# Substitutions in an antibody Fv against a putative Pedobacter acetyltransferase

The starting design was an antibody Fv modelled against a largely helical face of a putative acetyltransferase from Pedobacter.

Starting design: VH: QVQLVQSGAEVKKPGASVKVSCKASGYTFTDHAISWVRQAPGQGLEWMGVIYPRGSTKYAQKLQGRVTMTTDTSTSTAYMELRSLRSDDTAVYYCARRVLNLLDVWGQGTTVTVSS VL: DIQMTQSPSSLSASVGDRVTITCRASEDISYRLSWYQQKPGKAPKLLIYAAAFLQTGVPSRFSGSGSGTDFTLTISSLQPEDFATYYCQQSSTGYTFGQGTKLEIK

Target sequence: MFKNYTIDKLSTRHHPEILNVWESSVRATHHFLNEADIQAYKSMISGTYLGTLRLFGIKKGDNLLGFIGVGDKAIRLLFVSPASRAMGIGLALVNFVYQHFHIREVDVNEQNTQAYDFYRHLGFVVTERSATDAIGKPFPVLSMKLV

Co-folded model of the target and the binder:
Amino acid sequence: MFKNYTIDKLSTRHHPEILNVWESSVRATHHFLNEADIQAYKSMISGTYLGTLRLFGIKKGDNLLGFIGVGDKAIRLLFVSPASRAMGIGLALVNFVYQHFHIREVDVNEQNTQAYDFYRHLGFVVTERSATDAIGKPFPVLSMKLV
Amino acid sequence: QVQLVQSGAEVKKPGASVKVSCKASGYTFTDHAISWVRQAPGQGLEWMGVIYPRGSTKYAQKLQGRVTMTTDTSTSTAYMELRSLRSDDTAVYYCARRVLNLLDVWGQGTTVTVSS
Amino acid sequence: DIQMTQSPSSLSASVGDRVTITCRASEDISYRLSWYQQKPGKAPKLLIYAAAFLQTGVPSRFSGSGSGTDFTLTISSLQPEDFATYYCQQSSTGYTFGQGTKLEIK
């Protein structure tokens, strides 16, 4: 009848599914990115970046509904498929990494107001602002911490 | 284990004030906010407000001006003070830890009785 | 303020029954709905968060569903320890609790 969702660790064999969720989410929410931008980020993520993260996800059957990627202390990626948005999957993934790993930090592009509002609603507050991103591009980044 | 332990029951007259304490253990007190919720006899739960780790507060509109929430980080204790008590303030008062907008751990409750 | 209306106000059921309790929000709250259990003389206990996600340590016979304005708590096979009052609570704008549903043994 009704089933509770479970959160599972994702491995290298899940990287294609992760990229599909990432791309579908970005195309639905990041309309300011052009096709070249999307392909460049996709290439970077699929290269070595995913291998540097601990990855967890929620599946329904064979379908990945959303995933979270964390580093040592921070959330680095959080994406939910467009068809599964507004089901609380993002909150569940953030809660999972908090409860199991005490991860309570995230960096968010200032221009990504949807992600900013999501974390603010959950109780994250801005602790620092950088005028440039981690590679020096003029895209401001907000560092946020759960309180 | 995360625990919130509240001060004991109080009996007050109308016009008085009450201050309820909530001592936290089993987590880093300054990591999370504390919400206060009350329950009148035979009735449901009413959110009163929240105090954040750095001392800022937000109160329910109907209690604005009568309630003050504070913390003492050296004792890991949150406090709720309600002033100008009325008979309809008779309730059990709970503190609860707020994590990701969830009230995940609750104190045992403090009964406050306001009677003439 | 967002009003939360629970149905029914009370319910009698037997051990082993499947029980369904509903909660309606006065406006769209998306997934921002929690369910709490309260036994007499005790503090509330968080059961379900984000409409459908089970809190750690809560038995799997509890489940939640819904989004927007209409939400459901289900107990698939009622146990003696499940007789309690159940509250829904929204966290979209402020915090508002439903009036409660008292579940009694038949």

Binder residues carry a VH or VL label, unlabelled residues belong to the target, and numbering is sequential along each chain. All structures and outcomes here were computed, with each verdict resting on a predicted interface and none on an assay.

At the centre, VH L100 of CDR-H3 sat among L91, V94, N95, L122, F124 and L146, while VH N101 hydrogen-bonded to H121. CDR-H1 reached Y98 and R104. On the other flank, VL Y31 covered the A86–G88 loop, VL Y49 lay along the helix bearing A92 and N95, and VL F53 fitted among Y5, I58, G88, I89 and A92.

1. Following VH V99->F, predicted binding to the target was greatly reduced relative to the start. The CDR-H3 valine had rested on Y98, and the phenylalanine reached N95 and L146 as well. However, VH H32 lost L146, and VH D31 lost its backbone hydrogen bond to R104. The ring probably made room for itself at the expense of CDR-H1.

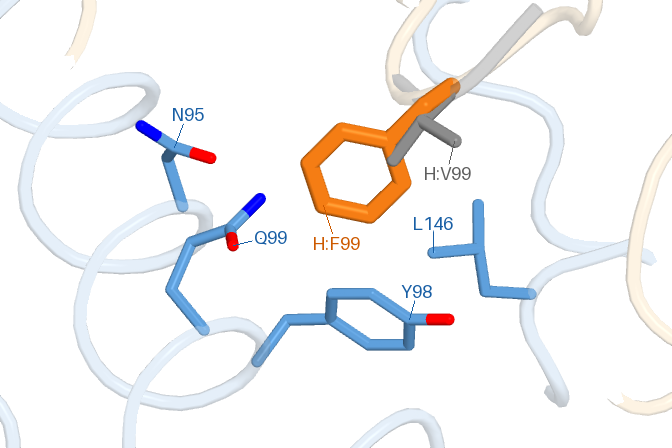
VH V99->F with N95, Y98, Q99 and L146; in close-ups the old side chain is gray, the new one orange and target residues blue. The close-ups each come from a single predicted structure, whose polar contacts are dashed; the discussion ignores those that don't recur across predictions.

2. The predicted affinity conferred by VL L54->M roughly equalled that of the starting design. Both side chains lay against N4 from CDR-L2, so exchanging one medium-sized hydrophobic residue for another apparently offered nothing new. The leucine was kept.

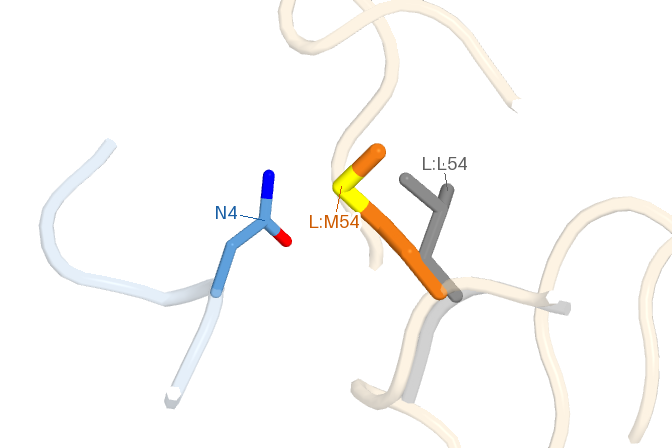
VL L54->M beside target residue N4.

3. In the variant with VL Y49->H and VL L54->Y, modelled recognition of the target was far poorer than in the starting design. The framework tyrosine had touched L91 and A92 and hydrogen-bonded to N95, while the leucine had met N4. The variant could not be placed reliably, so its contacts explained nothing, and neither substitution could be blamed alone.

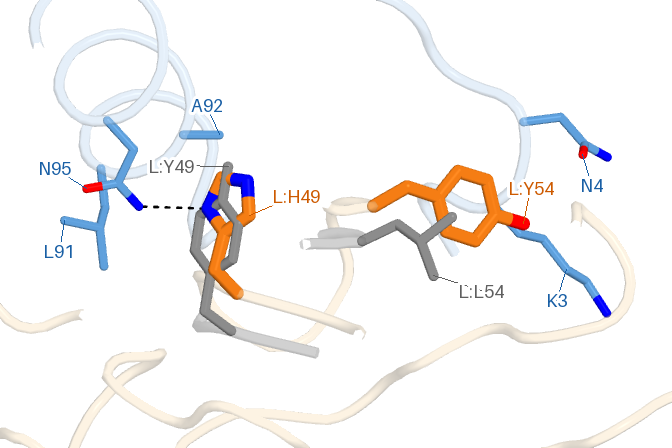
VL Y49->H and VL L54->Y with target residues K3, N4, L91, A92 and N95.

4. Following VL F53->V and VL S92->T, predicted binding fell steeply. The CDR-L2 phenylalanine had covered the largely nonpolar patch around Y5, I58 and I89, whereas the CDR-L3 serine had only grazed H121. A valine would plausibly leave much of that patch bare, but the pose was uncertain and the two substitutions were never separated.

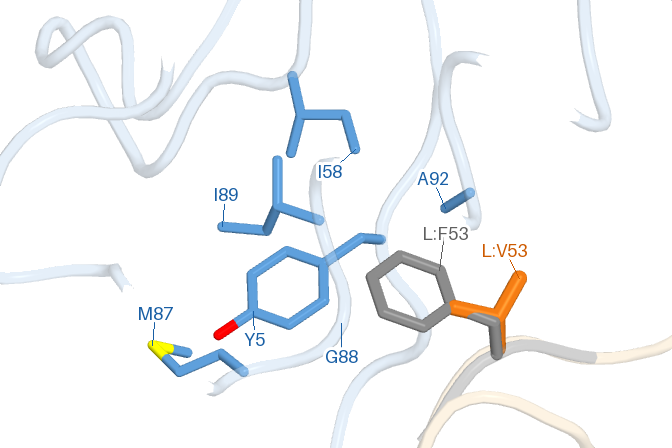
VL F53->V, laid onto the earlier design's pose, with target residues Y5, I58, M87, G88, I89 and A92.

5. The computed affinity conferred by VL S30->E and VL Y31->L trailed far behind that of the starting design. In CDR-L1, the serine had just brushed A86, and the tyrosine had spread across A86, M87, G88 and L91. Losing the broad ring was a reasonable suspect, although no trustworthy pose emerged and the added charge might also have mattered.

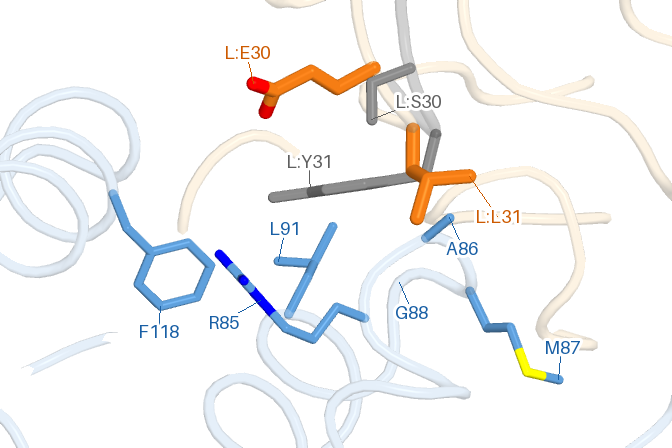
VL Y31->L and VL S30->E with target residues R85, A86, M87, G88, L91 and F118.

6. In the variant with VH H32->D and VH N101->I, predicted recognition improved over the start. The CDR-H1 aspartate kept the histidine's hydrogen bond to Y98 but gave up its packing against Y98 and L146. The isoleucine traded the asparagine's hydrogen bonds to H121 for packing against L91, H121 and L122. Nearby, VH D31 gained H102 and VH L100 lost L122. A nonpolar side chain seemed well suited to the target's leucines, though neither substitution was tested alone. Both were carried forward in the best design so far.

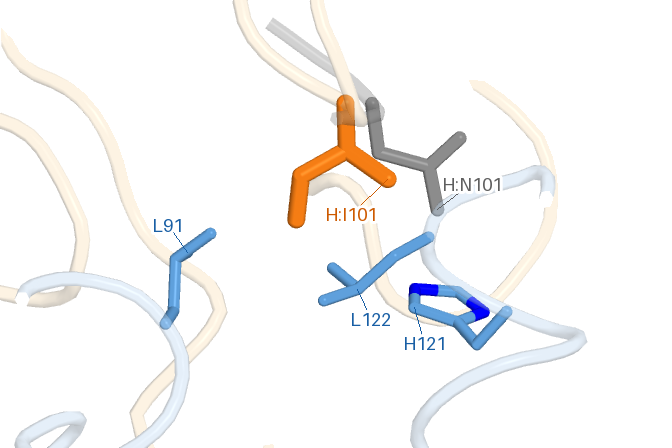
VH N101->I with target residues L91, H121 and L122.

7. Following VL Y49->T, modelled binding was much weaker than in the best design so far. There the tyrosine had leaned on A92 and hydrogen-bonded to N95, but threonine managed only a glancing contact with L91. VL A50 also lost L91, and VL S60 lost a backbone hydrogen bond to N4. The short side chain apparently could not span the gap to the helix.

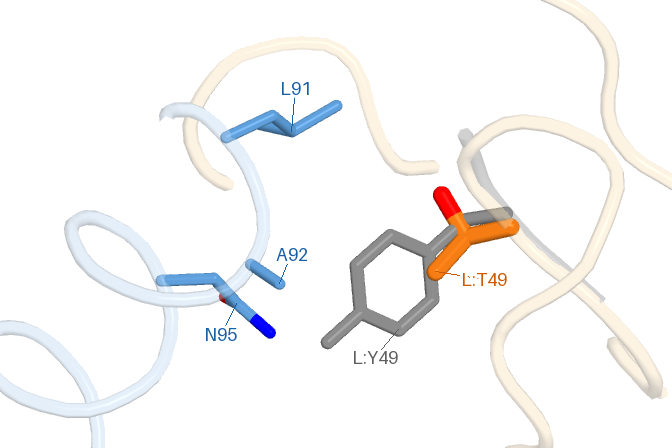
VL Y49->T with target residues L91, A92 and N95.

8. The expected affinity conferred by VH L102->I and VL Y49->P trailed that of the best design so far. The CDR-H3 leucine had been marginally in touch with L91 and N95, and isoleucine skimmed only N95. Proline made no persistent target contact, forfeiting the tyrosine's hold on A92 and N95. VH L100 regained L122 and VL F53 picked up F2, but VL A50 came away from G88 and L91, and VL S60 from N4. The preceding variant made the missing tyrosine the likelier cause.

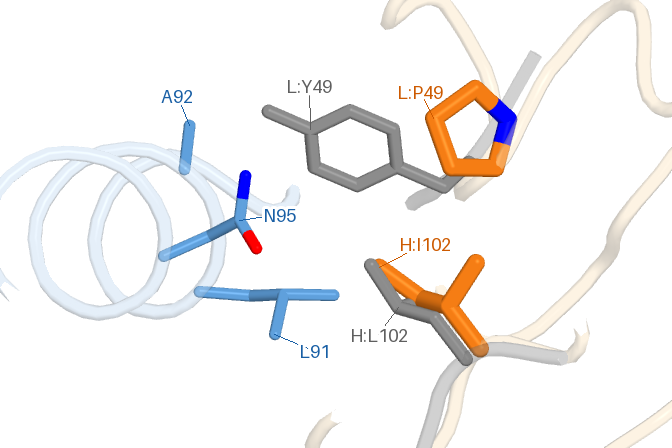
VL Y49->P and VH L102->I with target residues L91, A92 and N95.

9. In the variant with VH L100->S and VL Y49->L, computed recognition was far poorer than in the best design so far. Serine hydrogen-bonded to the backbone of L122 but abandoned the central leucine's contacts with L91, V94, N95 and L146. The new VL leucine still met A92 but could not hydrogen-bond to N95, against which VH L102 now settled. Both the vacated hydrophobic site and the lost bond could have contributed.

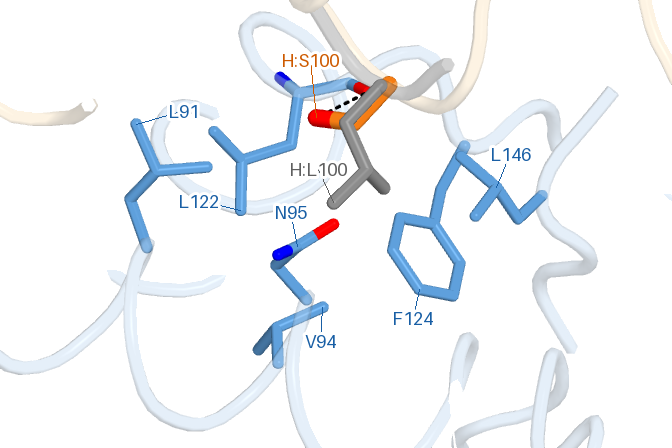
VH L100->S with target residues L91, V94, N95, L122, F124 and L146.

10. Following VL R32->P, predicted binding was essentially unaltered, and the substitution was not kept. Arginine and proline both rested against H121 from CDR-L1. That such different residues were interchangeable suggested that the arginine's charge and length contributed little.

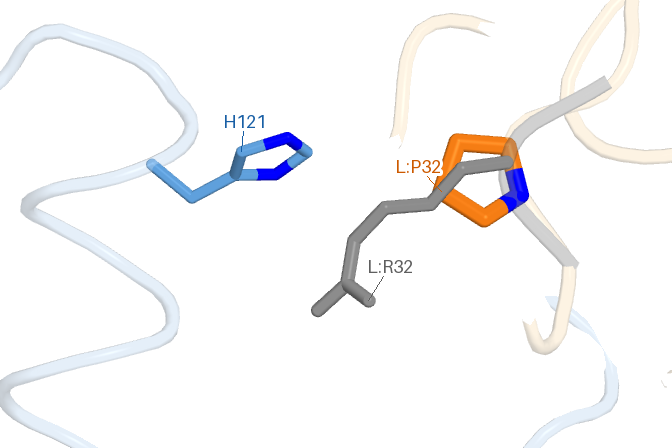
VL R32->P beside target residue H121.

11. The modelled affinity conferred by VL Y49->D and VL L54->S fell far short of that of the best design so far. Aspartate touched N95 and kept a hydrogen bond to it but lost A92, while serine replaced the leucine's packing against N4 with faint contacts to N4 and Y5. The heavy chain's contacts shifted too: CDR-H3 gained some with N95, Y98 and Q99, but VH L100 lost L91, VH I101 lost H121 and VH P53 lost V147. A bond to N95 was apparently not enough to offset this pair of substitutions.

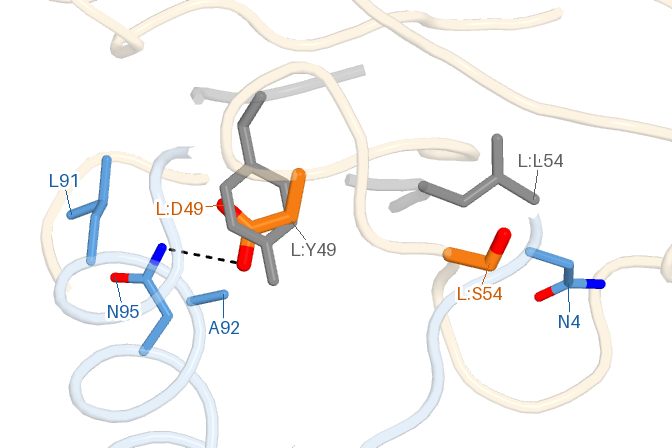
VL Y49->D and VL L54->S with target residues N4, L91, A92 and N95.

12. In the VL Y31->L variant, predicted recognition was much poorer than in the best design so far. Leucine still met A86, M87 and G88 but no longer reached L91, and across the interface VH D31 lost H102. These modest changes did not fully explain so large a drop; perhaps the loop needed a flat aromatic face against it. The result did show that this substitution was costly even without the glutamate of variant 5.

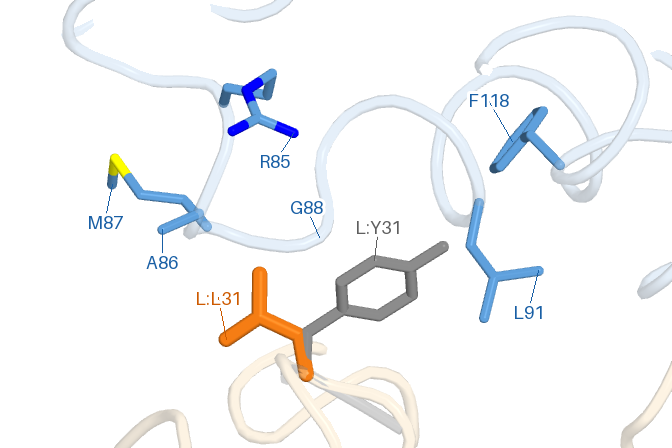
VL Y31->L with target residues R85, A86, M87, G88, L91 and F118.

13. Following VH P53->Y and VL S30->M, computed binding stayed about the same, and neither substitution was retained. The CDR-H2 proline had touched V147 and the serine had grazed A86, whereas neither replacement engaged the target consistently. Those peripheral contacts therefore looked dispensable.

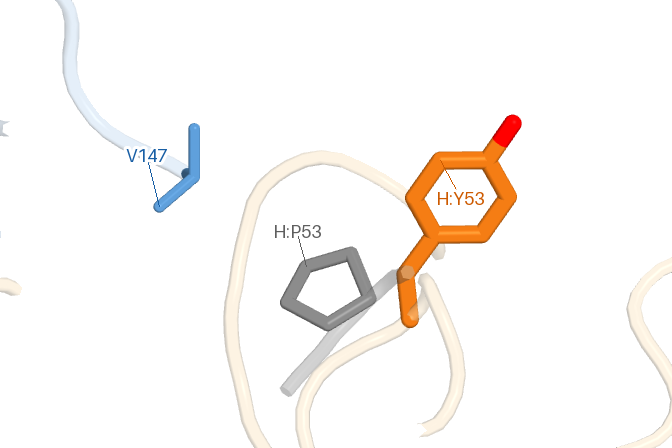
VH P53->Y with target residue V147.

14. The predicted affinity conferred by VL R32->Q about matched that of the best design so far. Glutamine preserved the packing against H121 and added a hydrogen bond to it. The bond may have merely repaid the cost of taking polar groups out of water, and the arginine stayed.

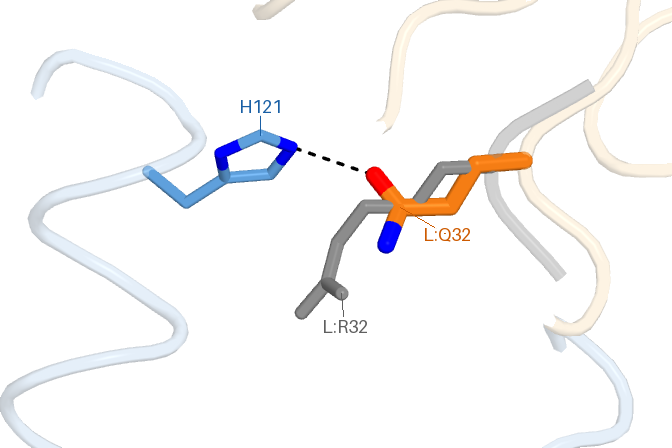
VL R32->Q beside target residue H121.

15. In the VL R32->W variant, modelled recognition improved over the best design so far. Where arginine had met only H121, tryptophan lay against L91, F118, H121 and L122. Its neighbours adjusted: VH L100, VH I101 and VL Y31 all gave up L91, and VH L100 gained Y98 and L122. The broad indole probably covered a hydrophobic patch that arginine, proline and glutamine had not reached. The substitution was carried forward.

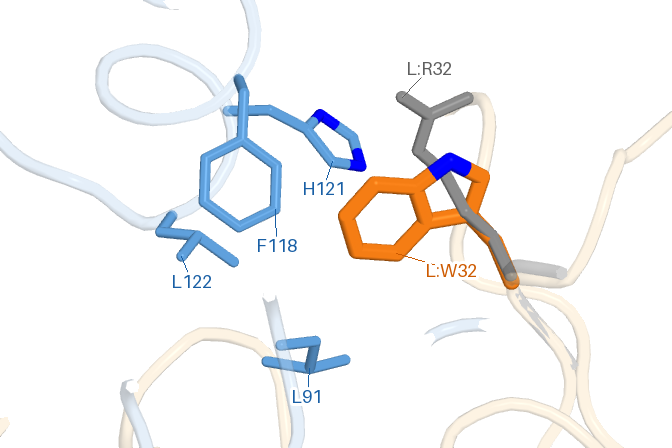
VL R32->W with target residues L91, F118, H121 and L122.

16. Following VH V99->L, predicted binding was reduced relative to the tryptophan-bearing design. Leucine kept the valine's contact with Y98 and extended to Q99, but the adjacent VH L100 lost L122. As with phenylalanine, a larger side chain here seemed to gain contacts by disturbing its neighbours, and the valine remained.

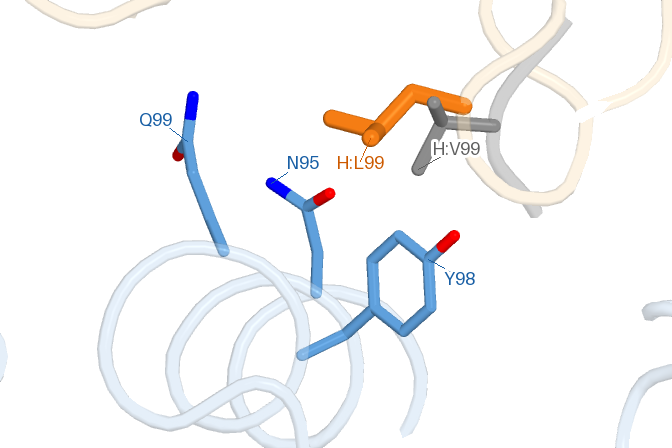
VH V99->L with target residues N95, Y98 and Q99.

The best design overall was variant 15, carrying VH H32->D, VH N101->I and VL R32->W. It was predicted to bind far better than the start, and its interface was modelled with confidence.

Final design: VH: QVQLVQSGAEVKKPGASVKVSCKASGYTFTDDAISWVRQAPGQGLEWMGVIYPRGSTKYAQKLQGRVTMTTDTSTSTAYMELRSLRSDDTAVYYCARRVLILLDVWGQGTTVTVSS VL: DIQMTQSPSSLSASVGDRVTITCRASEDISYWLSWYQQKPGKAPKLLIYAAAFLQTGVPSRFSGSGSGTDFTLTISSLQPEDFATYYCQQSSTGYTFGQGTKLEIK

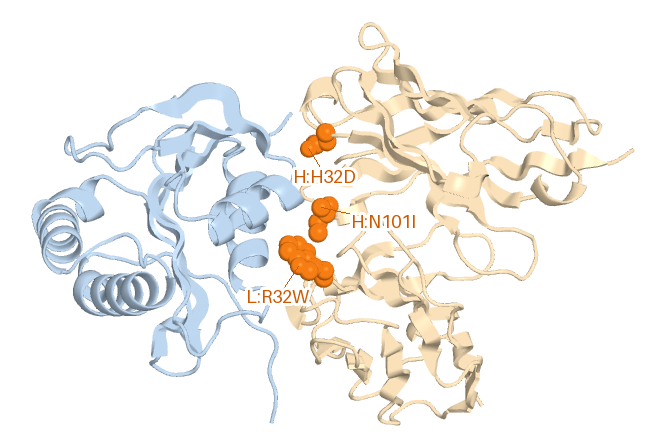
The whole final complex, with the target pale blue, the binder pale orange and side chains that differ from the start as orange spheres.

The predictions favored hydrophobic coverage of the patch formed by L91, F118, H121 and L122. The clearest case was tryptophan at VL 32, where an added hydrogen bond from glutamine brought no benefit. Isoleucine at VH 101 served the same patch and was favored jointly with aspartate at VH 32, which maintained the bond to Y98.

Around that patch, the predictions favored tyrosine at VL 31 over the A86–G88 loop, and tyrosine at VL 49, which could both lie along the helix and hydrogen-bond to N95. Leucine at VH 100 and phenylalanine at VL 53 also appeared to carry the interface, although they were replaced only in paired substitutions. The rim was more forgiving, accepting methionine at VL 54 and the joint change at VH 53 and VL 30. The changes to avoid, on these predictions, were enlarging the valine at VH 99 and replacing the interface's tyrosines, phenylalanine or central leucine with smaller side chains.